The starting design was a 72-residue helical minibinder that laid its first two helices against a bacterial HTH cro/C1-type domain-containing protein. All structures and binding effects here were predicted by a model, so experiments might show something different.

Target sequence: MQEIEQKYLYNISKNIKKFRENKEFSQEFLAEQVECSREFINRVENRKEDVSLKMLLKIAYFLEIQPQKFFDNVV

Starting binder: GSEDEREEALLIIARLIAEMLFDMDLDELSPEELERLEELIEFFRREFRENGLPEEFVEFLERILEAMRRRR

Predicted starting complex, target first:
């Protein structure tokens, strides 16, 4: 069981939500920018959907953050 | 202590990044996505080297950087 790997997948999902909220973007607005459905963003943020690296890079670009920050620990 | 925790975290991150890159096609990335990818790869290449991760992880990221430069 890779529980520690799940921790970093969890960190990515929570950081997407954190950085989206810091920019005051709705899930719908972010979805429009990265050209996906709002439900996809919601599922990614809740660990119900895997996020590809390409999508992470798009999200980083539109949220104006460094992509390595997605891997930061969330407290 | 904390140095061991950082190395353990980086080993996990290295595996995640490799898995994510394995399924990615660099030819499909926009210039903006390539720029962000370069930022990510450069950051972790330095982190892996500075924290003494096995050289294969650094070499893998260097190969990705070379492939990206051919696309710019």
């Amino acid at each position: 069981m890779q529980e520690i790997e799940q921790k970093y997948l969890y960190n990515i999902s929570k950081n997407i939500k954190k950085f989206r909220e810091n920019k005051e973007f709705s899930q719908e607005f972010l979805a429009e920018q990265v050209e996906c459905s709002r439900e996809f963003i919601n599922r990614v943020e809740n660990r119900k959907e895997d996020v590809s690296l390409k999508m992470l890079l798009k999200i980083a670009y539109f949220l104006e953050i460094q992509p390595q920050k997605f891997f930061d620990n969330v407290v | 202590g904390s140095e061991d925790e950082r190395e353990e975290a980086l080993l996990i991150i290295a595996r995640l990044i490799a898995e994510m890159l394995f399924d990615m096609d660099l030819d499909e990335l926009s210039p903006e996505e390539l720029e962000r990818l370069e930022e990510l790869i450069e950051f972790f290449r330095r982190e892996f080297r500075e924290n003494g991760l096995p050289e294969e992880f650094v070499e893998f990221l260097e190969r990705i950087l070379e492939a990206m430069r051919r696309r710019r």

On binder helix 1, Ile12, Ile13, Leu16 and Ile17 covered a patch formed by target Ile4, Glu5, Tyr8, Leu9 and Phe71, while binder Glu19 sat near the like-charged target Glu5. Binder Met20, Leu21 and Met24 gathered around target Leu53. Helix 2 ran across target Leu57, Tyr61, Pro67, Gln68 and Phe71, with binder Glu33 forming a salt bridge to target Lys54. Each candidate carried several binder swaps and was compared with the baseline, the best design up to that point.

## Candidate 1

With p.Ile13Lys + p.Arg36Leu + p.Phe43Tyr, the predicted effect was neutral, and the baseline stayed. Binder Leu36 and Tyr43 kept their predecessors' partners. Lys13 still touched target Tyr8 but lost target Phe71, which binder Met20 picked up. Small gains and losses may have cancelled.

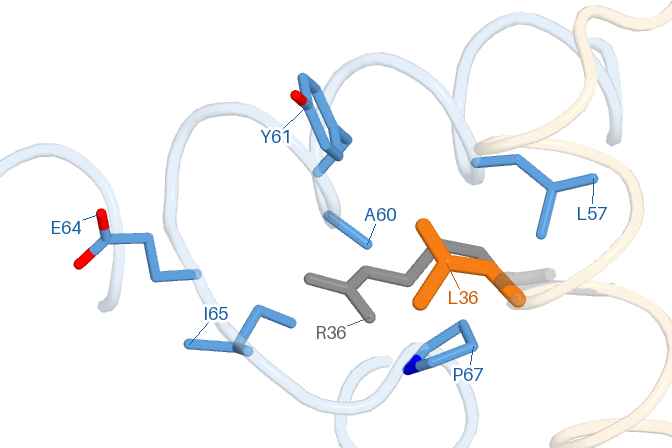
The p.Arg36Leu swap, old side chain gray and new orange, with target Leu57, Ala60, Tyr61 and Pro67 in blue. These views use one predicted model apiece and draw its polar contacts as dashes; the text follows the consensus of the predictions, so the two can differ.

## Candidate 2

The calculation strongly disfavored p.Leu16Tyr + p.Leu29Gln + p.Glu32Trp + p.Leu37Trp. Binder Leu16 had rested against target Glu5, Tyr8 and Leu9, and binder Leu37 against target Leu57. Large rings may have crowded these sites, but no reliable binding geometry emerged to show it.

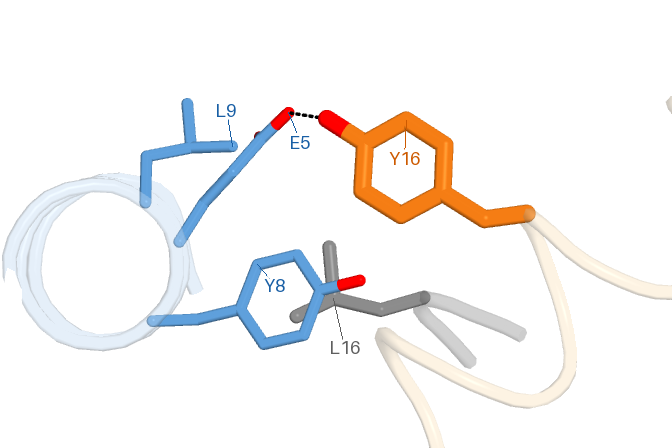
The p.Leu16Tyr swap beside target Glu5, Tyr8 and Leu9.

## Candidate 3

The set p.Glu19Asp + p.Glu28Ser + p.Phe43Met + p.Phe44Trp was far inferior by the score, and its placement was uncertain. Both helix 2 phenylalanines had leaned on target Gln68, with Phe44 also meeting target Phe71. Reshaping this aromatic pair possibly spoiled the fit.

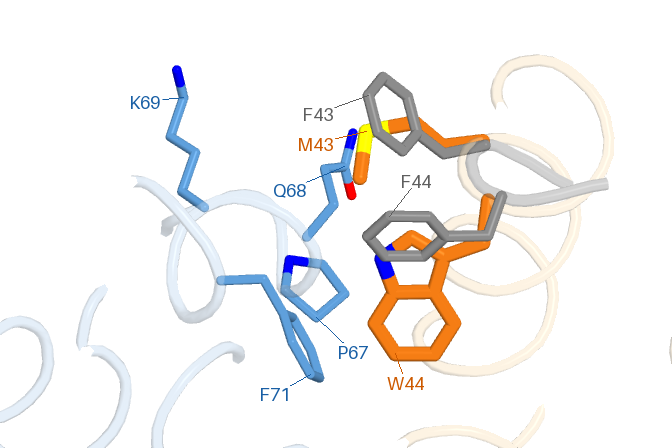
The p.Phe44Trp and p.Phe43Met swaps, overlaid on the earlier pose, near target Gln68 and Phe71.

## Candidate 4

For p.Ile17Gly + p.Glu19Ala + p.Glu39Asp, the predicted effect was strongly negative, with no dependable complex. Binder Ile17 had contacted target Phe71, and binder Glu39 target Pro67. Glycine removes the side chain and destabilizes helices, which may have outweighed any relief of repulsion near target Glu5.

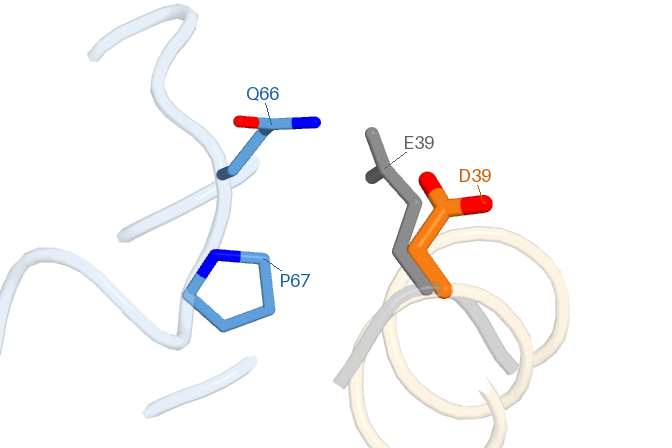
The p.Glu39Asp swap next to target Gln66 and Pro67.

## Candidate 5

A binder with p.Met24Phe + p.Glu33Trp + p.Leu37Tyr + p.Phe44Val was predicted to bind much more weakly and could not be placed confidently. Tryptophan could not replace the salt bridge to target Lys54. The other swaps added bulk beside target Leu53 and Leu57 while removing it beside target Phe71, plausibly mismatching the surfaces.

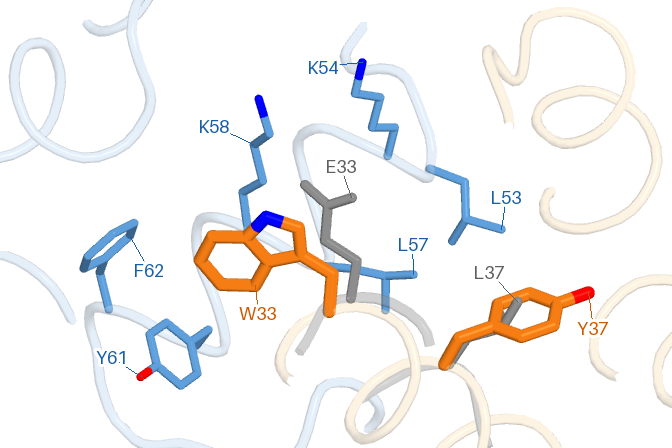
The p.Glu33Trp and p.Leu37Tyr swaps with target Leu53, Lys54, Leu57 and Lys58.

## Candidate 6

The combination p.Ala9Ser + p.Leu16Thr + p.Glu28Asp + p.Glu33Lys was computed to be highly unfavorable. Its contacts were unresolved, but binder Lys33 would bring a positive charge toward target Lys54 and Lys58. Binder Thr16 would also offer less nonpolar surface to target Tyr8 and Leu9.

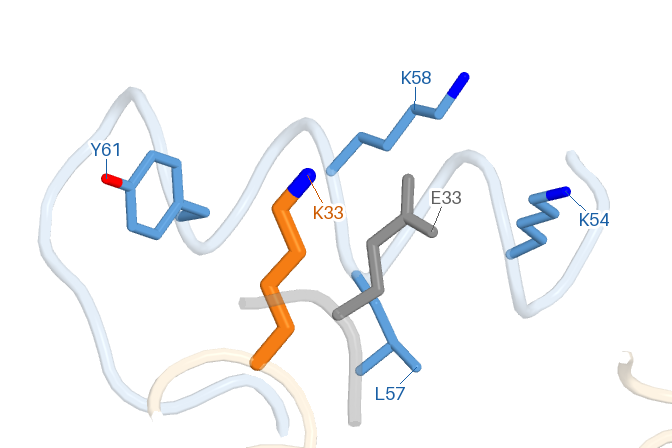
The p.Glu33Lys swap near target Lys54, Leu57 and Lys58.

## Candidate 7

The calculation favored p.Asp4Arg + p.Ile12Val + p.Arg36Leu + p.Arg70Ala, and all four swaps entered the baseline. The smaller Val12 still met target Ile4, Glu5 and Tyr8. Binder Leu36 retained target Leu57, Ala60, Tyr61 and Pro67, a largely nonpolar patch that may suit leucine better than charged arginine. Binder positions 4 and 70 had no persistent target contact before or after.

The contacts did not explain the gain. Leu36 had also appeared in the neutral first candidate, so it could not be credited alone.

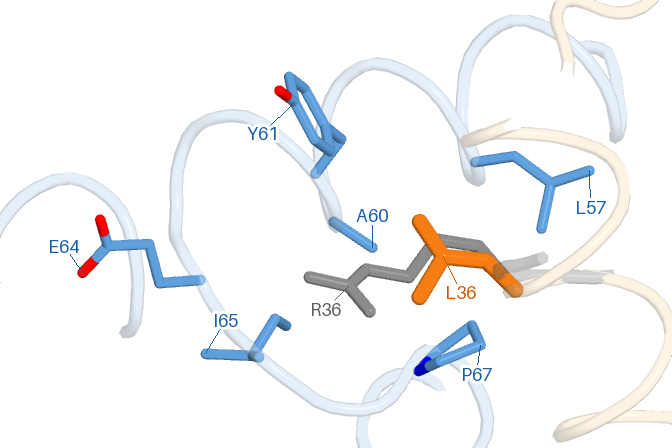
The p.Arg36Leu swap among target Leu57, Ala60, Tyr61 and Pro67.

## Candidate 8

Against the new baseline, p.Glu8Gln + p.Ala9Gly + p.Leu37Glu + p.Glu39Pro was far inferior by the score and gave no trustworthy pose. Binder Leu37 had touched target Leu53 and Leu57, where burying a charge would be costly. Proline would remove binder Glu39's hydrogen bond to target Gln66 and could kink helix 2.

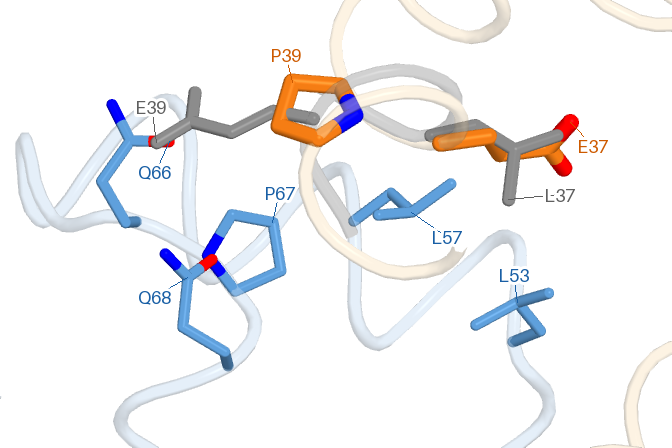
The p.Leu37Glu and p.Glu39Pro swaps with target Leu53, Leu57 and Gln66.

## Candidate 9

The predicted effect of p.Val12Tyr + p.Leu40Gly + p.Phe43Leu was strongly negative, leaving the arrangement uncertain. Binder Leu40 had nestled against target Pro67, Gln68 and Phe71, so glycine probably left a gap. Tyrosine may also have been too large for valine's place beside target Tyr8.

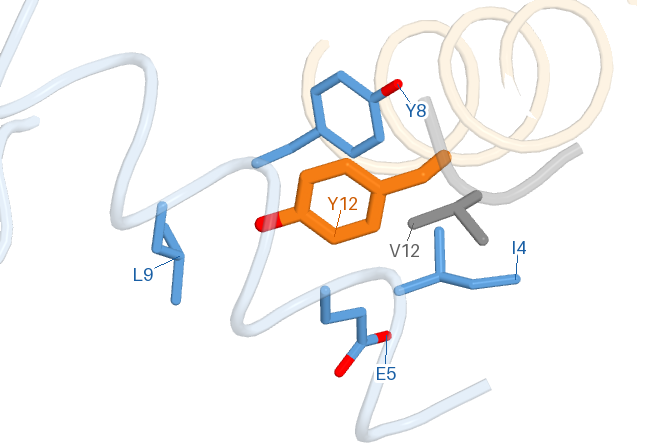
The p.Val12Tyr swap beside target Ile4, Glu5 and Tyr8.

## Candidate 10

With p.Leu16Ile + p.Glu19Arg + p.Glu47Gln, the binder was predicted to bind more tightly and became the baseline. Binder Glu19 had lacked a steady partner in the preceding baseline, whereas Arg19 formed a salt bridge with target Glu5. Binder Leu16 had only grazed target Tyr8 and Leu9, but Ile16 settled against target Glu5 and Leu9. Position 47 made no lasting contact either way. Complementary charge and closer packing along helix 1 probably helped, although their shares could not be separated.

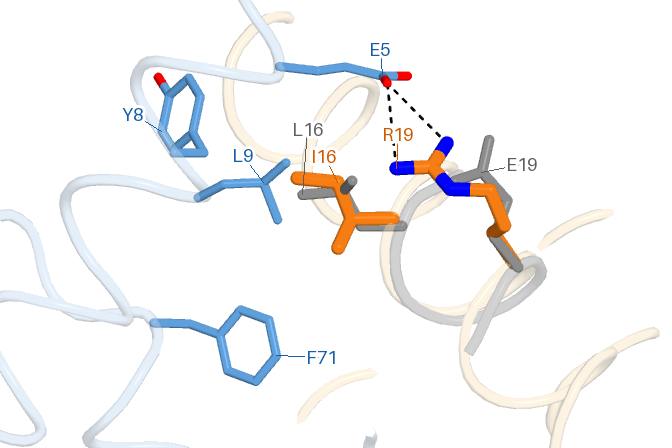
The p.Leu16Ile and p.Glu19Arg swaps with target Glu5, Tyr8 and Leu9.

## Candidate 11

The set p.Leu21Trp + p.Met24Leu + p.Leu29Asp + p.Leu40Val was computed to be highly unfavorable, without a reliable pose. Binder Trp21 may have crowded target Leu53, while Asp29 removed a nonpolar loop side chain that had met target Lys54 and Leu57. Binder Val40 perhaps fell short of target Pro67 and Phe71.

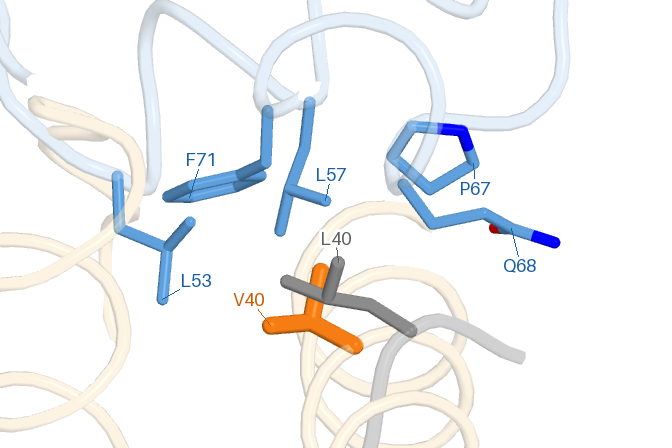
The p.Leu40Val swap, superimposed on the earlier pose, near target Pro67, Gln68 and Phe71.

## Candidate 12

Much weaker binding was predicted for p.Leu29Phe + p.Glu33Trp + p.Glu39Gln + p.Leu40His. New contacts could not be assigned. Likely costs were losing the charge paired with target Lys54 and putting a polar ring where leucine had met target Pro67 and Phe71.

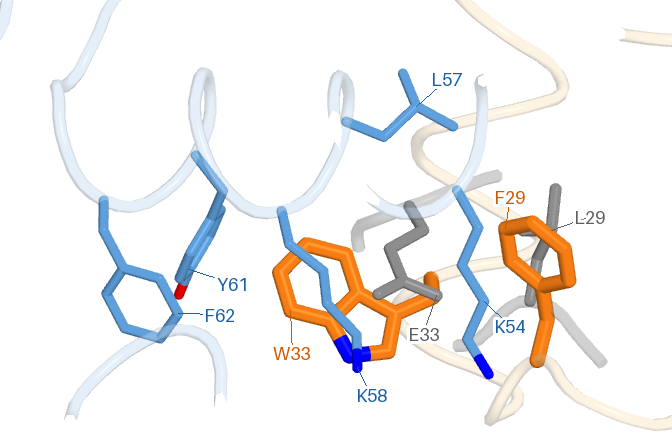
The p.Glu33Trp and p.Leu29Phe swaps beside target Lys54, Leu57 and Lys58.

## Candidate 13

The swaps p.Leu21Phe + p.Glu32Gln + p.Phe43Gln + p.Phe44Val were heavily disfavored by the calculation, and the binder's position was unclear. Removing both helix 2 rings probably stripped much of the packing around target Gln68 and Phe71, though the changes facing target Leu53 and Tyr61 could also have mattered.

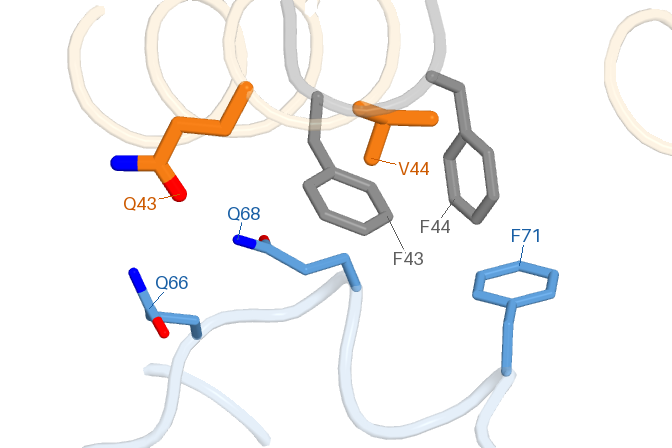
The p.Phe44Val and p.Phe43Gln swaps, laid onto the earlier pose, with target Gln68 and Phe71.

## Candidate 14

By the score, p.Ala9Lys + p.Leu29Val + p.Leu40Arg was far inferior. Binder Ala9 had sat against target Tyr8, and binder Leu40 against target Pro67, Gln68 and Phe71. Long, charged side chains may have fitted neither site, although no credible complex was available to inspect.

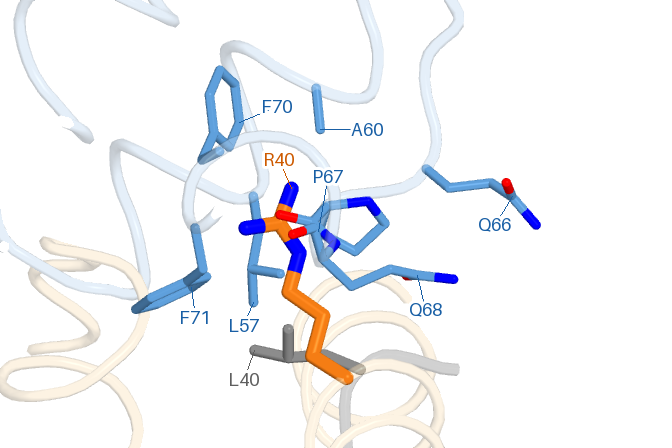
The p.Leu40Arg swap, overlaid on the earlier pose, among target Pro67, Gln68 and Phe71.

## Candidate 15

The combination p.Ile17Tyr + p.Arg19Ser + p.Glu33Lys + p.Phe43Ile had a strongly negative predicted effect and no well-defined placement. It removed the binder's salt-bridge partners for both target Glu5 and Lys54. Binder Tyr17 may additionally have crowded target Phe71.

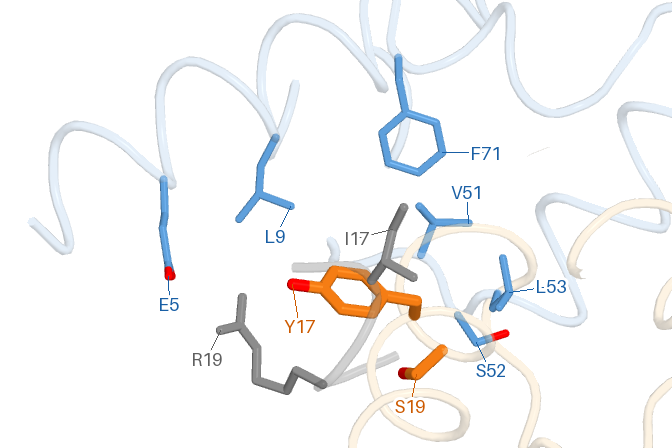
The p.Ile17Tyr and p.Arg19Ser swaps, superimposed on the earlier pose, near target Glu5, Leu53 and Phe71.

## Candidate 16

The calculation strongly disfavored p.Val12Ile + p.Arg15Glu + p.Leu37Trp. Binder Arg15 had only brushed target Met1, but Glu15 lay near target Glu5, suggesting repulsion. Binder Ile12 lost valine's contact with that glutamate. Trp37 retained target Leu53 and Leu57, while binder Phe44 lost target Gln68. New helix 1 contacts with target Val74 and Val75 evidently did not compensate.

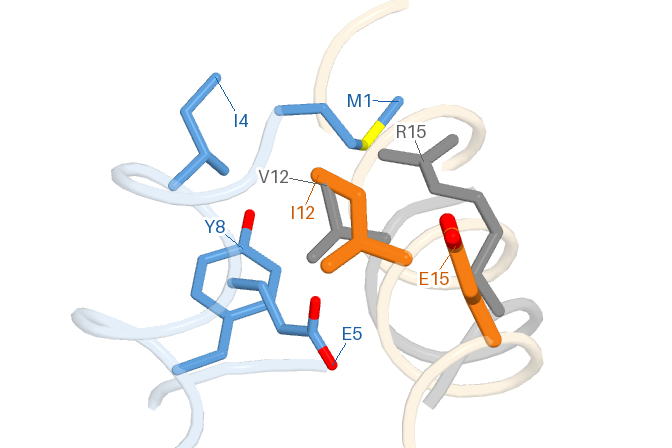
The p.Val12Ile and p.Arg15Glu swaps with target Met1, Ile4, Glu5 and Tyr8.

## Candidate 17

A binder carrying p.Leu37Trp + p.Leu40Tyr + p.Phe44Val was predicted to bind far more weakly, with uncertain geometry. The original residues had formed a nonpolar ridge facing target Leu53, Leu57, Pro67 and Phe71. Enlarging two and shrinking the third likely distorted that ridge.

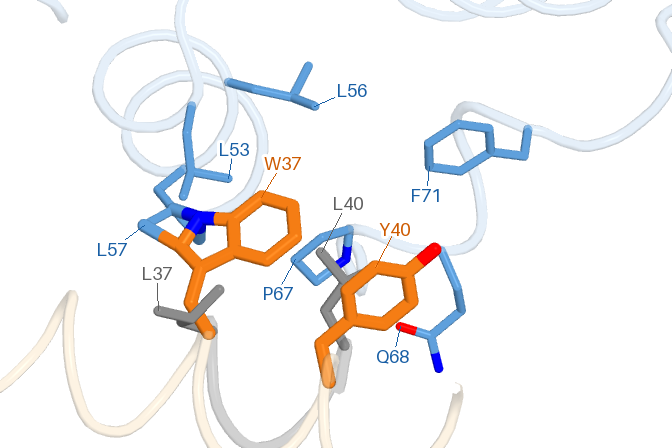
The p.Leu40Tyr and p.Leu37Trp swaps beside target Leu53, Leu57, Pro67 and Phe71.

## Candidate 18

The set p.Arg19Asp + p.Met20Val + p.Glu33Ile + p.Phe44Tyr was computed to be highly unfavorable. Both salt bridges vanished, although Ile33 touched target Leu57, Lys58 and Tyr61, and binder Tyr44 kept phenylalanine's partners. Helix 1 also appeared to loosen: its Val20 missed target Leu56, its Ile16 lost target Glu5 and Leu9, and its Ile17 lost target Phe71.

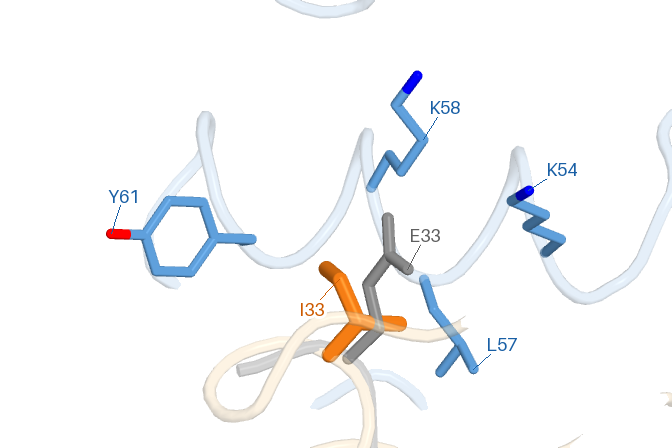
The p.Glu33Ile swap near target Lys54, Leu57, Lys58 and Tyr61.

## The resulting design

Candidate 10 was the best overall, with a confidently modelled interface. It differed from the start by p.Asp4Arg + p.Ile12Val + p.Leu16Ile + p.Glu19Arg + p.Arg36Leu + p.Glu47Gln + p.Arg70Ala.

Final binder: GSEREREEALLVIARIIARMLFDMDLDELSPEELELLEELIEFFRRQFRENGLPEEFVEFLERILEAMRARR

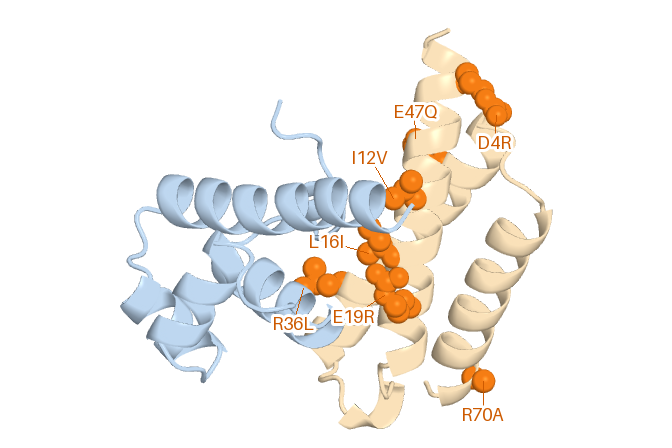
The whole final complex, target pale blue and binder pale orange, with side chains that differ from the start as orange spheres.

The predictions favored a closely fitted nonpolar face. On the binder, Ala9, Val12, Ile13, Ile16 and Ile17 covered the region around target Tyr8, Leu9 and Phe71, while binder Met20, Leu21 and Met24 surrounded target Leu53. Helix 2 used leucines at 36, 37 and 40 across target Leu57 and Pro67, then phenylalanines at 43 and 44 by target Gln68. Complementary charges flanked this face: binder Arg19 with target Glu5, and binder Glu33 with target Lys54.

Because swaps always came in groups, preferences at single positions remained inferences. The calculations favored designs that avoided acidic residues near target Glu5, kept glutamate at 33, and put no glycine or proline into the contacting helices. They also favored keeping Leu37, Leu40 and Phe44, since every candidate that made these binder residues larger, smaller or more polar was predicted to bind much more weakly.